Mutating a minibinder against a Rhizobiaceae NUDIX domain-containing protein

Target sequence: MEAKLPRTRPLLAEIARTGIYVPDALRQQVGALCYRVNMATNEVEILLITTRKSHRWAIPKGWPMGGKAPHEAAKQEALEEAGVSGKISKKVFGHFTYLKYLPDGERVPCMVQVHLLRVEFTVAAYKERGQREIIWCSCFEAAIKVNEPELKGLFRLLYDRHRAGRLR

Starting binder, an 83-residue minibinder: GAAQVVNQARAIVVTLEIELEKGDHGLNNRQALNALKKALAFLERSFEEAKDSMTPEMVAQYRDLLRRHRKLVREYKRKVEAE

The two are predicted to dock like this:
Amino acid sequence: MEAKLPRTRPLLAEIARTGIYVPDALRQQVGALCYRVNMATNEVEILLITTRKSHRWAIPKGWPMGGKAPHEAAKQEALEEAGVSGKISKKVFGHFTYLKYLPDGERVPCMVQVHLLRVEFTVAAYKERGQREIIWCSCFEAAIKVNEPELKGLFRLLYDRHRAGRLR
Amino acid sequence: GAAQVVNQARAIVVTLEIELEKGDHGLNNRQALNALKKALAFLERSFEEAKDSMTPEMVAQYRDLLRRHRKLVREYKRKVEAE
Repeated sequence: MEAKLPRTRPLLAEIARTGIYVPDALRQQVGALCYRVNMATNEVEILLITTRKSHRWAIPKGWPMGGKAPHEAAKQEALEEAGVSGKISKKVFGHFTYLKYLPDGERVPCMVQVHLLRVEFTVAAYKERGQREIIWCSCFEAAIKVNEPELKGLFRLLYDRHRAGRLR
Repeated sequence: GAAQVVNQARAIVVTLEIELEKGDHGLNNRQALNALKKALAFLERSFEEAKDSMTPEMVAQYRDLLRRHRKLVREYKRKVEAE
């Protein structure tokens, strides 16, 4: 077993120890907030998936892809992780931060740039089929299921925009 | 750019909010308070250096982040005083 230095310290502890406030290890990811409008009820629904290891609810997300614009990478993550696709917005909808556990047990803070995806279709055969639970739920139920306060806020923002007739 | 400065501040404040809620930082209250004050000084300096290049929306977002961080500082001042 090859030894590596085992962990990223909590940000607060690093600030206390070194005075360094801009973590070099802060990672950027992209994510797709996938939604559909139920035409019978006019309610907006959000797609959530479980993470593979900790089984926590999240939106489709992943690392940036070389040669792809961020919104295109977010769209690809939605297809690969949840088998959904449609119209992705180039405009940034918002951001949220979470602590990602790496395979070696290290924790890294990740900031996710979020793009809206209006889902137009699903596919049966996709990369991660069967590896994650997938649900469609209301913005309110989605906010209950996820842990990140900023992500809960994005679901509320989506709901408010839909109520105001401003989803496009 | 200015958007990156706002995003860095957001990452710092949200990460600290999460860590303090979980309590897994390994510091006592005085150490945590001192680190929070250091982070506040950094956030305030970064704002002053970049605010002239920010849109009014970015300024408002940054000021909200400062308000949230100052709340953490006040909470830890109270914890230290209660010891």

The site on the target took in a greasy helical patch (L11, L12, I15, A16), nearby loop residues (P10, Y21, P23, L26) and a set of strands (H95, T97, Y98, L99, R107, P109, M111), with E150 on another helix. The starting binder lay against it with its first two helices and the loop between them. All structures and outcomes here were computed by comparing predicted interfaces, and none was measured. Mutations are always in the binder, and "the parent" means the best design up to that point.

The first design combined E19->V and L36->G, and its predicted bond with the target was weaker than the parent's. Binder E19 had rested against target P10 and L11 and hydrogen-bonded to the backbone of L11 and L12, while binder L36 touched target L12. Valine cannot make those hydrogen bonds and glycine has no side chain, so either could have hurt. The mutant could not be placed reliably on the target.

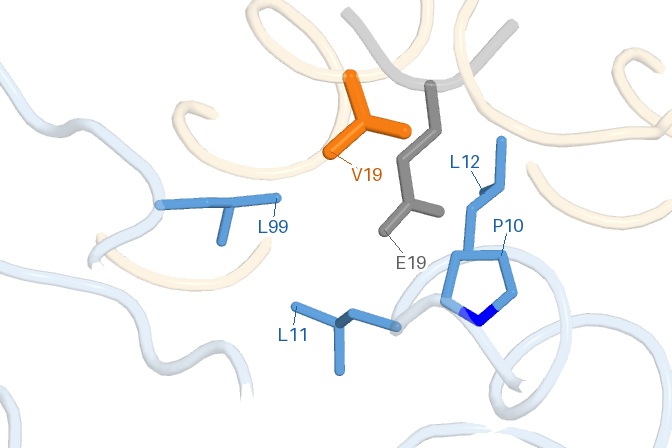
E19->V near target P10, L11, L12 and L99, with the old side chain gray, the new one orange and target residues blue. Each close-up shows one of several predicted models, with close polar atoms joined by dashes; only those that persist from model to model count as bonds in the text.

With I12->T and F42->R, predicted affinity rose. On the second helix, F42 had leaned on target V22, whereas arginine lay against target Y21 and hydrogen-bonded to its backbone. Arginine suits an exposed loop, having both a long stem for packing and a polar tip. Binder position 12 only grazed the target before and after. The arginine looked the likelier contributor, but neither mutation was tested alone. Both were kept.

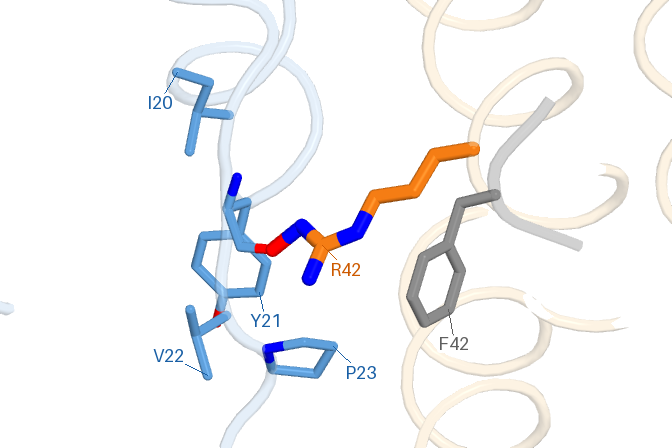
F42->R beside target I20, Y21, V22 and P23.

T12->I with K22->R yielded a binder predicted to grip less firmly than the parent. The restored isoleucine actually made fuller contact, with target L11, Y21 and P23. However, binder K22 already sat near the positive target R56, and arginine there came close to R107 as well. Repulsion may have outweighed the added packing.

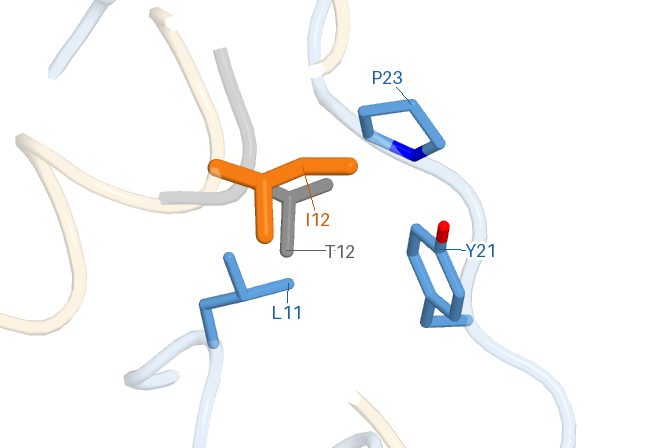
T12->I among target L11, Y21 and P23.

In the E19->G, L36->F design, the modelled bond was far weaker, and no trustworthy pose emerged. Glycine gave up the backbone hydrogen bonds of binder E19, along with the salt bridge it made to target R107 in this parent, and glycine also tends to loosen a helix. Phenylalanine may have been too bulky beside target L12. The two effects could not be separated.

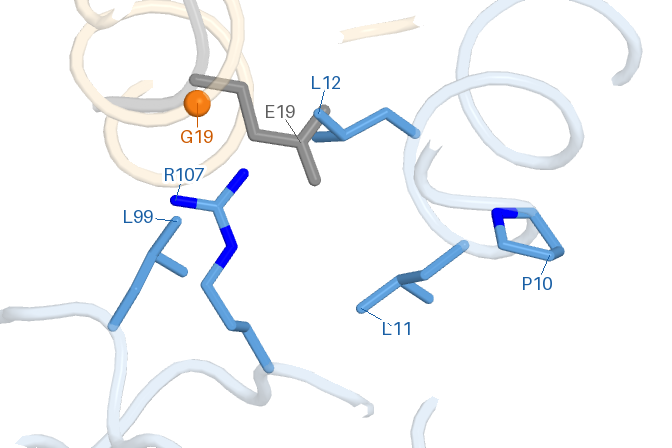
E19->G near target P10, L11, L12, L99 and R107.

For A32->F alone, predicted affinity fell steeply. The alanine, on the binder's second helix, had only brushed target L12, which might suggest a gap to fill. With no dependable pose for the mutant, I can only infer that the ring did not fit, either against the target or within the binder.

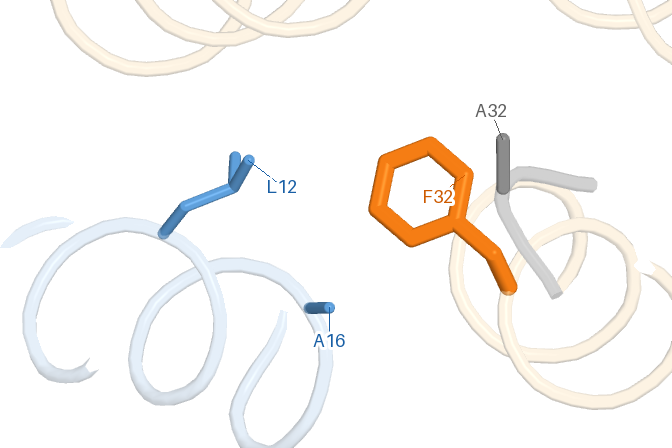
A32->F next to target L12 and A16.

V14->F with E19->D gave a binder predicted to hold on more firmly. V14 had touched only target T97, while phenylalanine spread over T97, Y98, L99 and P109, a broad strand surface well suited to a flat ring. The shorter aspartate lost the salt bridge to target R107 but kept the hydrogen bonds to the L11 and L12 backbone. Those backbone NH groups lie at the start of a helix, a classic spot for a carboxylate. Neighboring contacts shifted too, and the pair was carried forward with the credit undivided.

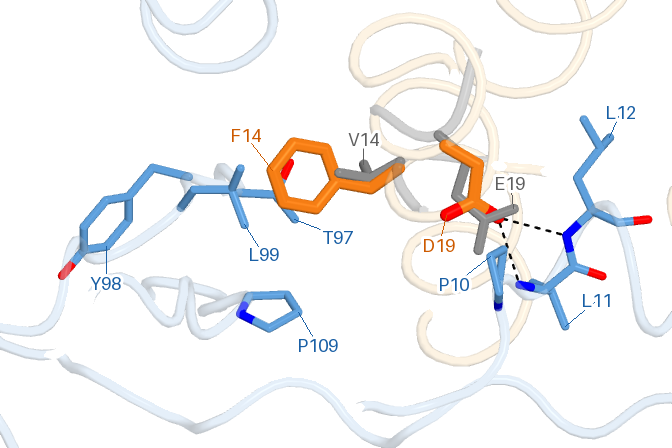
V14->F and E19->D with target P10, L11, L12, T97, Y98, L99 and P109, the old binder laid onto the new pose.

With G1->Q and E57->D, the computed bond was much weaker than the parent's. Neither the binder's N-terminus nor position 57 on its third helix had any lasting contact with the target, before or after. Binder A11 lost its contact with target P23, but that hardly explained so large a drop.

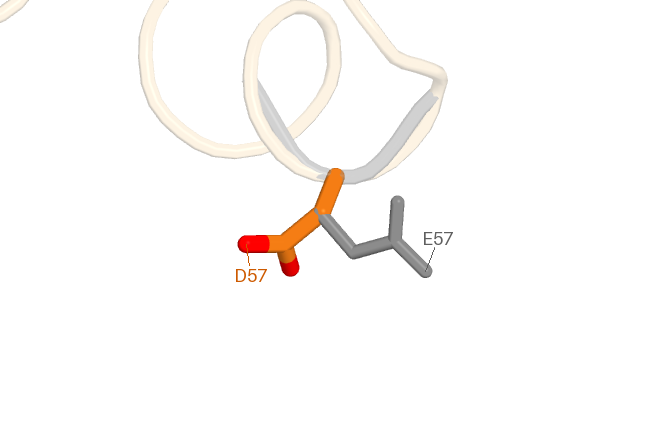
E57->D, with the old binder laid onto the new pose and no target residue close enough to draw.

For G1->Q on its own, predicted affinity again fell sharply, this time without a credible pose. That made it the likely cause of the previous loss. The contacts offered no reason, since the glycine had no consistent partner on the target.

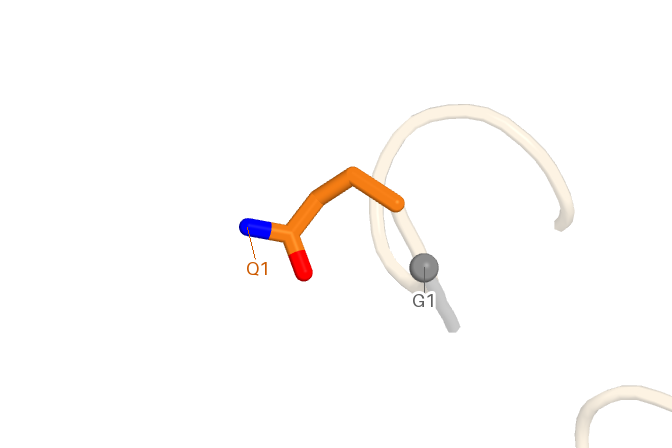
G1->Q, with no target residue close enough to draw.

A11->L with L16->W produced a far looser predicted grip. Both positions were already in contact, binder A11 with target P23 and L26, and binder L16 with target L11, L12 and I15. Enlarging them plausibly overfilled the interface, though without a reliable model of the complex I could not tell which mattered more.

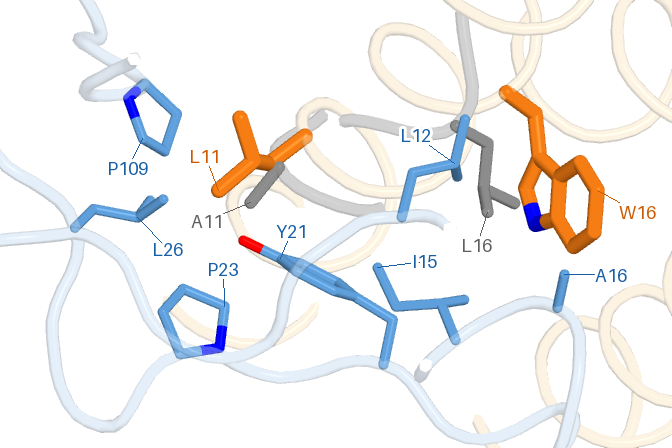
A11->L and L16->W among target L12, I15, A16, Y21, P23, L26 and P109.

In the T15->I design, the predicted bond was about as strong as the parent's. Isoleucine kept the threonine's contact with target L11 and also reached L26. Elsewhere, binder N7 gained a hydrogen bond to target H95 and binder R10 met target E150, while binder A11 lost target P23. These changes brought no clear net benefit, so the parent stayed.

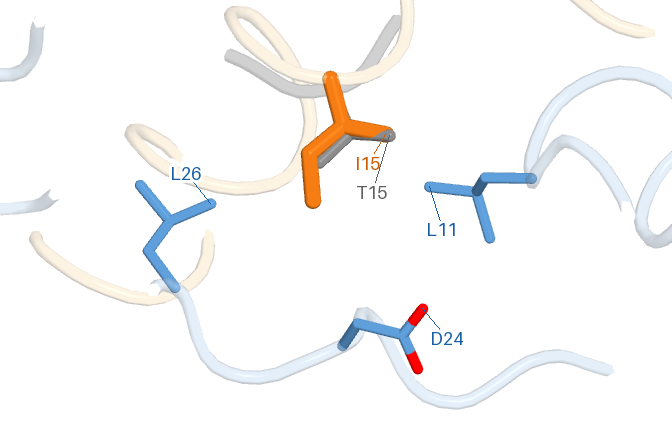
T15->I beside target L11, D24 and L26.

For A11->E with H25->M, expected affinity dropped a long way, and the binder found no convincing position. Glutamate put a larger, charged group where alanine had nestled against the nonpolar target P23 and L26. Methionine replaced a loop histidine that had rested on target P10 and L12. Both larger residues tried at binder position 11 had now fared badly, hinting at limited room, although each came with a second mutation.

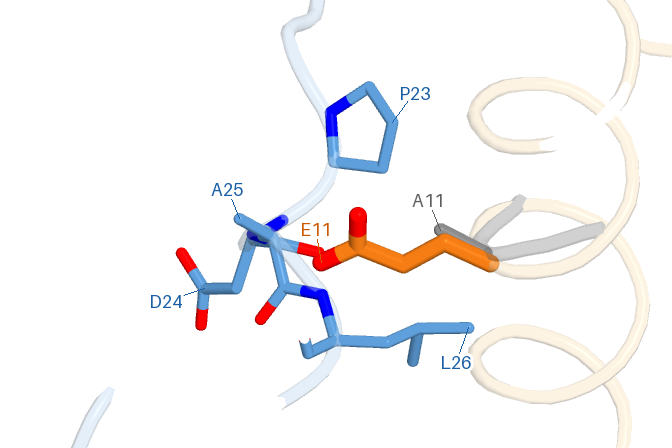
A11->E near target P23, D24, A25 and L26, with the variant laid onto the parent's pose.

Q8->E with T15->I yielded a firmer predicted grip. Binder Q8 had only skimmed target P23, and glutamate settled against it. I15 of the binder now touched target P109 as well as L11 and L26, a nonpolar cluster that suits isoleucine. Since T15->I alone had been neutral in this same parent, the gain seemed to need Q8->E, either by itself or in combination. Both were kept.

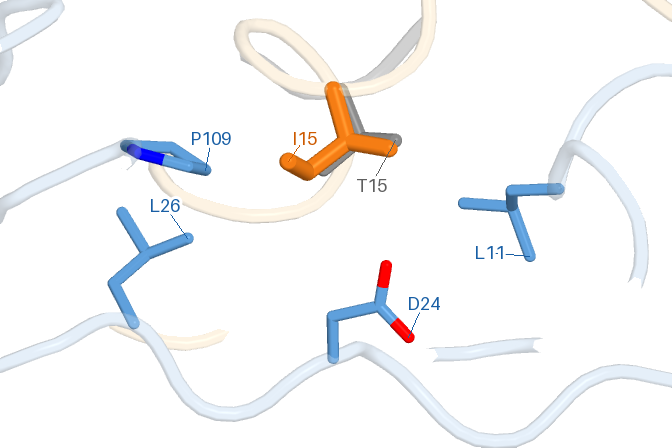
T15->I with target L11, D24, L26 and P109.

In the E8->I, L36->F design, the bond was predicted to be far weaker, with no pose worth interpreting. Isoleucine replaced the glutamate lying on target P23, and phenylalanine again replaced the leucine against target L12. Every design that altered binder L36 had lost ground, which suggested leucine fitted there, but it was never mutated alone.

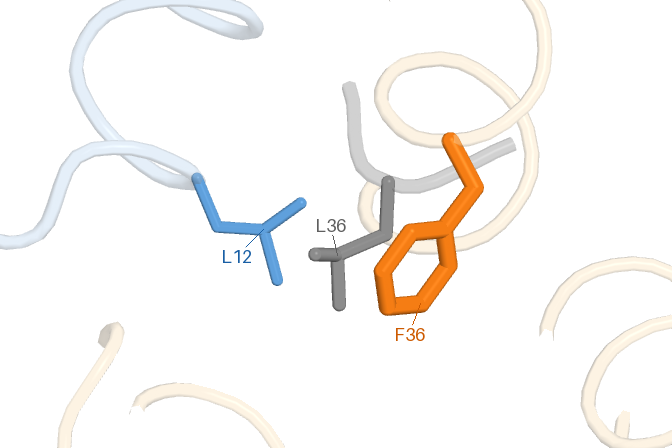
L36->F beside target L12.

For K22->D, predicted affinity went up. Lysine on the binder's first helix had faced the like charge of target R107, and aspartate turned that into a salt bridge. A few contacts elsewhere slipped, including binder E8 with target P23 and binder I15 with target P109, while binder A11 regained P23. Charge matching was the natural explanation, and it agreed with the earlier loss in the design carrying K22->R. This became the new parent.

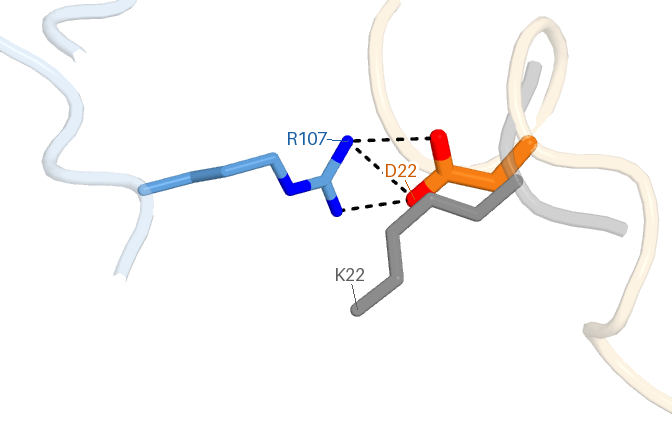
K22->D facing target R107.

Q31->E with M54->L left the predicted grip about as firm as the parent's. Position 31 on the binder's second helix and position 54 in the following loop made no sustained contact with the target in either form. Neither mutation was kept.

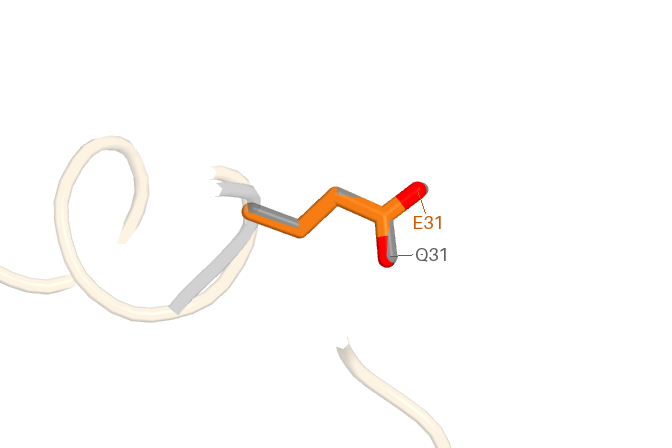
Q31->E, with no target residue close enough to draw.

With E57->D alone, the modelled bond was about as strong as in the parent, and the mutation was not kept. Neither acid engaged the target steadily from the binder's third helix. Although the parent had changed since, this supported blaming G1->Q for the earlier loss with that pair.

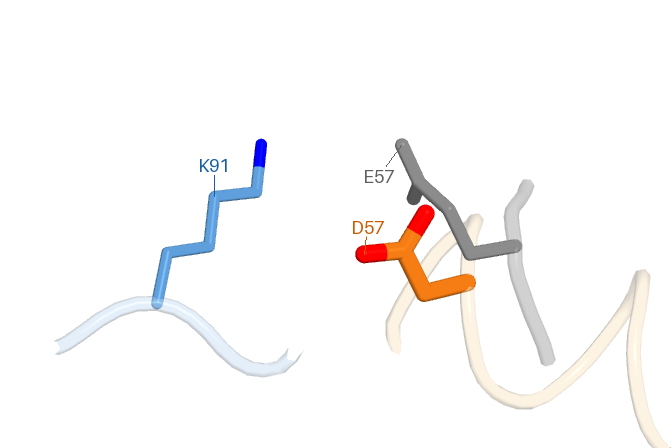
E57->D with target K91.

The best design overall was therefore the one made with K22->D, carrying Q8->E, I12->T, V14->F, T15->I, E19->D, K22->D and F42->R. It was predicted to bind far better than the starting binder, with a confidently modelled interface.

Final sequence: GAAQVVNEARATVFILEIDLEDGDHGLNNRQALNALKKALARLERSFEEAKDSMTPEMVAQYRDLLRRHRKLVREYKRKVEAE

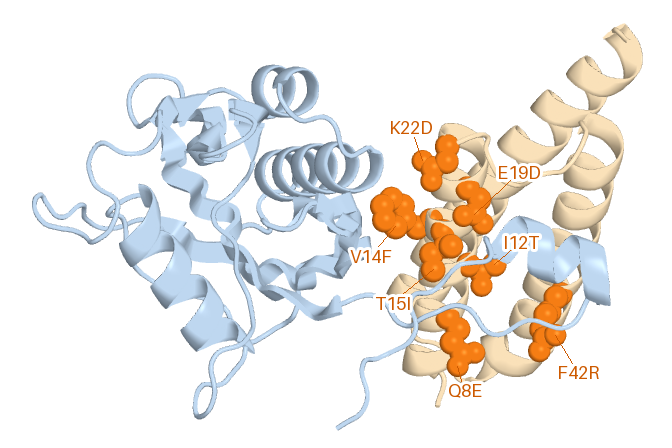
The whole final complex, with the target pale blue, the binder pale orange and the side chains that differ from the start as orange spheres.

For this target, the predictions favored a nonpolar center with matched polar groups around it. Binder L16, L20, L27, A35 and L36 covered the target helix around L12. Binder F14 and I18 lay on the strands at L99 and P109, and binder A11 and I15 met target L26. That calls for aliphatic side chains on the helix, an aromatic ring at binder position 14 and probably a small residue at 11.

Around that center, the models favored a carboxylate at binder position 19 for the target's L11 and L12 backbone, an acid at 22 opposite target R107, and arginine at 42 against target Y21. Binder R10 and R68 formed salt bridges with target E150, though neither was mutated. The predictions argued against positive charge at binder position 22, extra bulk at 11, 16, 32 or 36, removing the acid at 19 and, for no visible reason, glutamine at position 1. Of those cautions, only A32->F and G1->Q were isolated as harmful single mutations, while the charge preference at 22 had direct support from K22->D.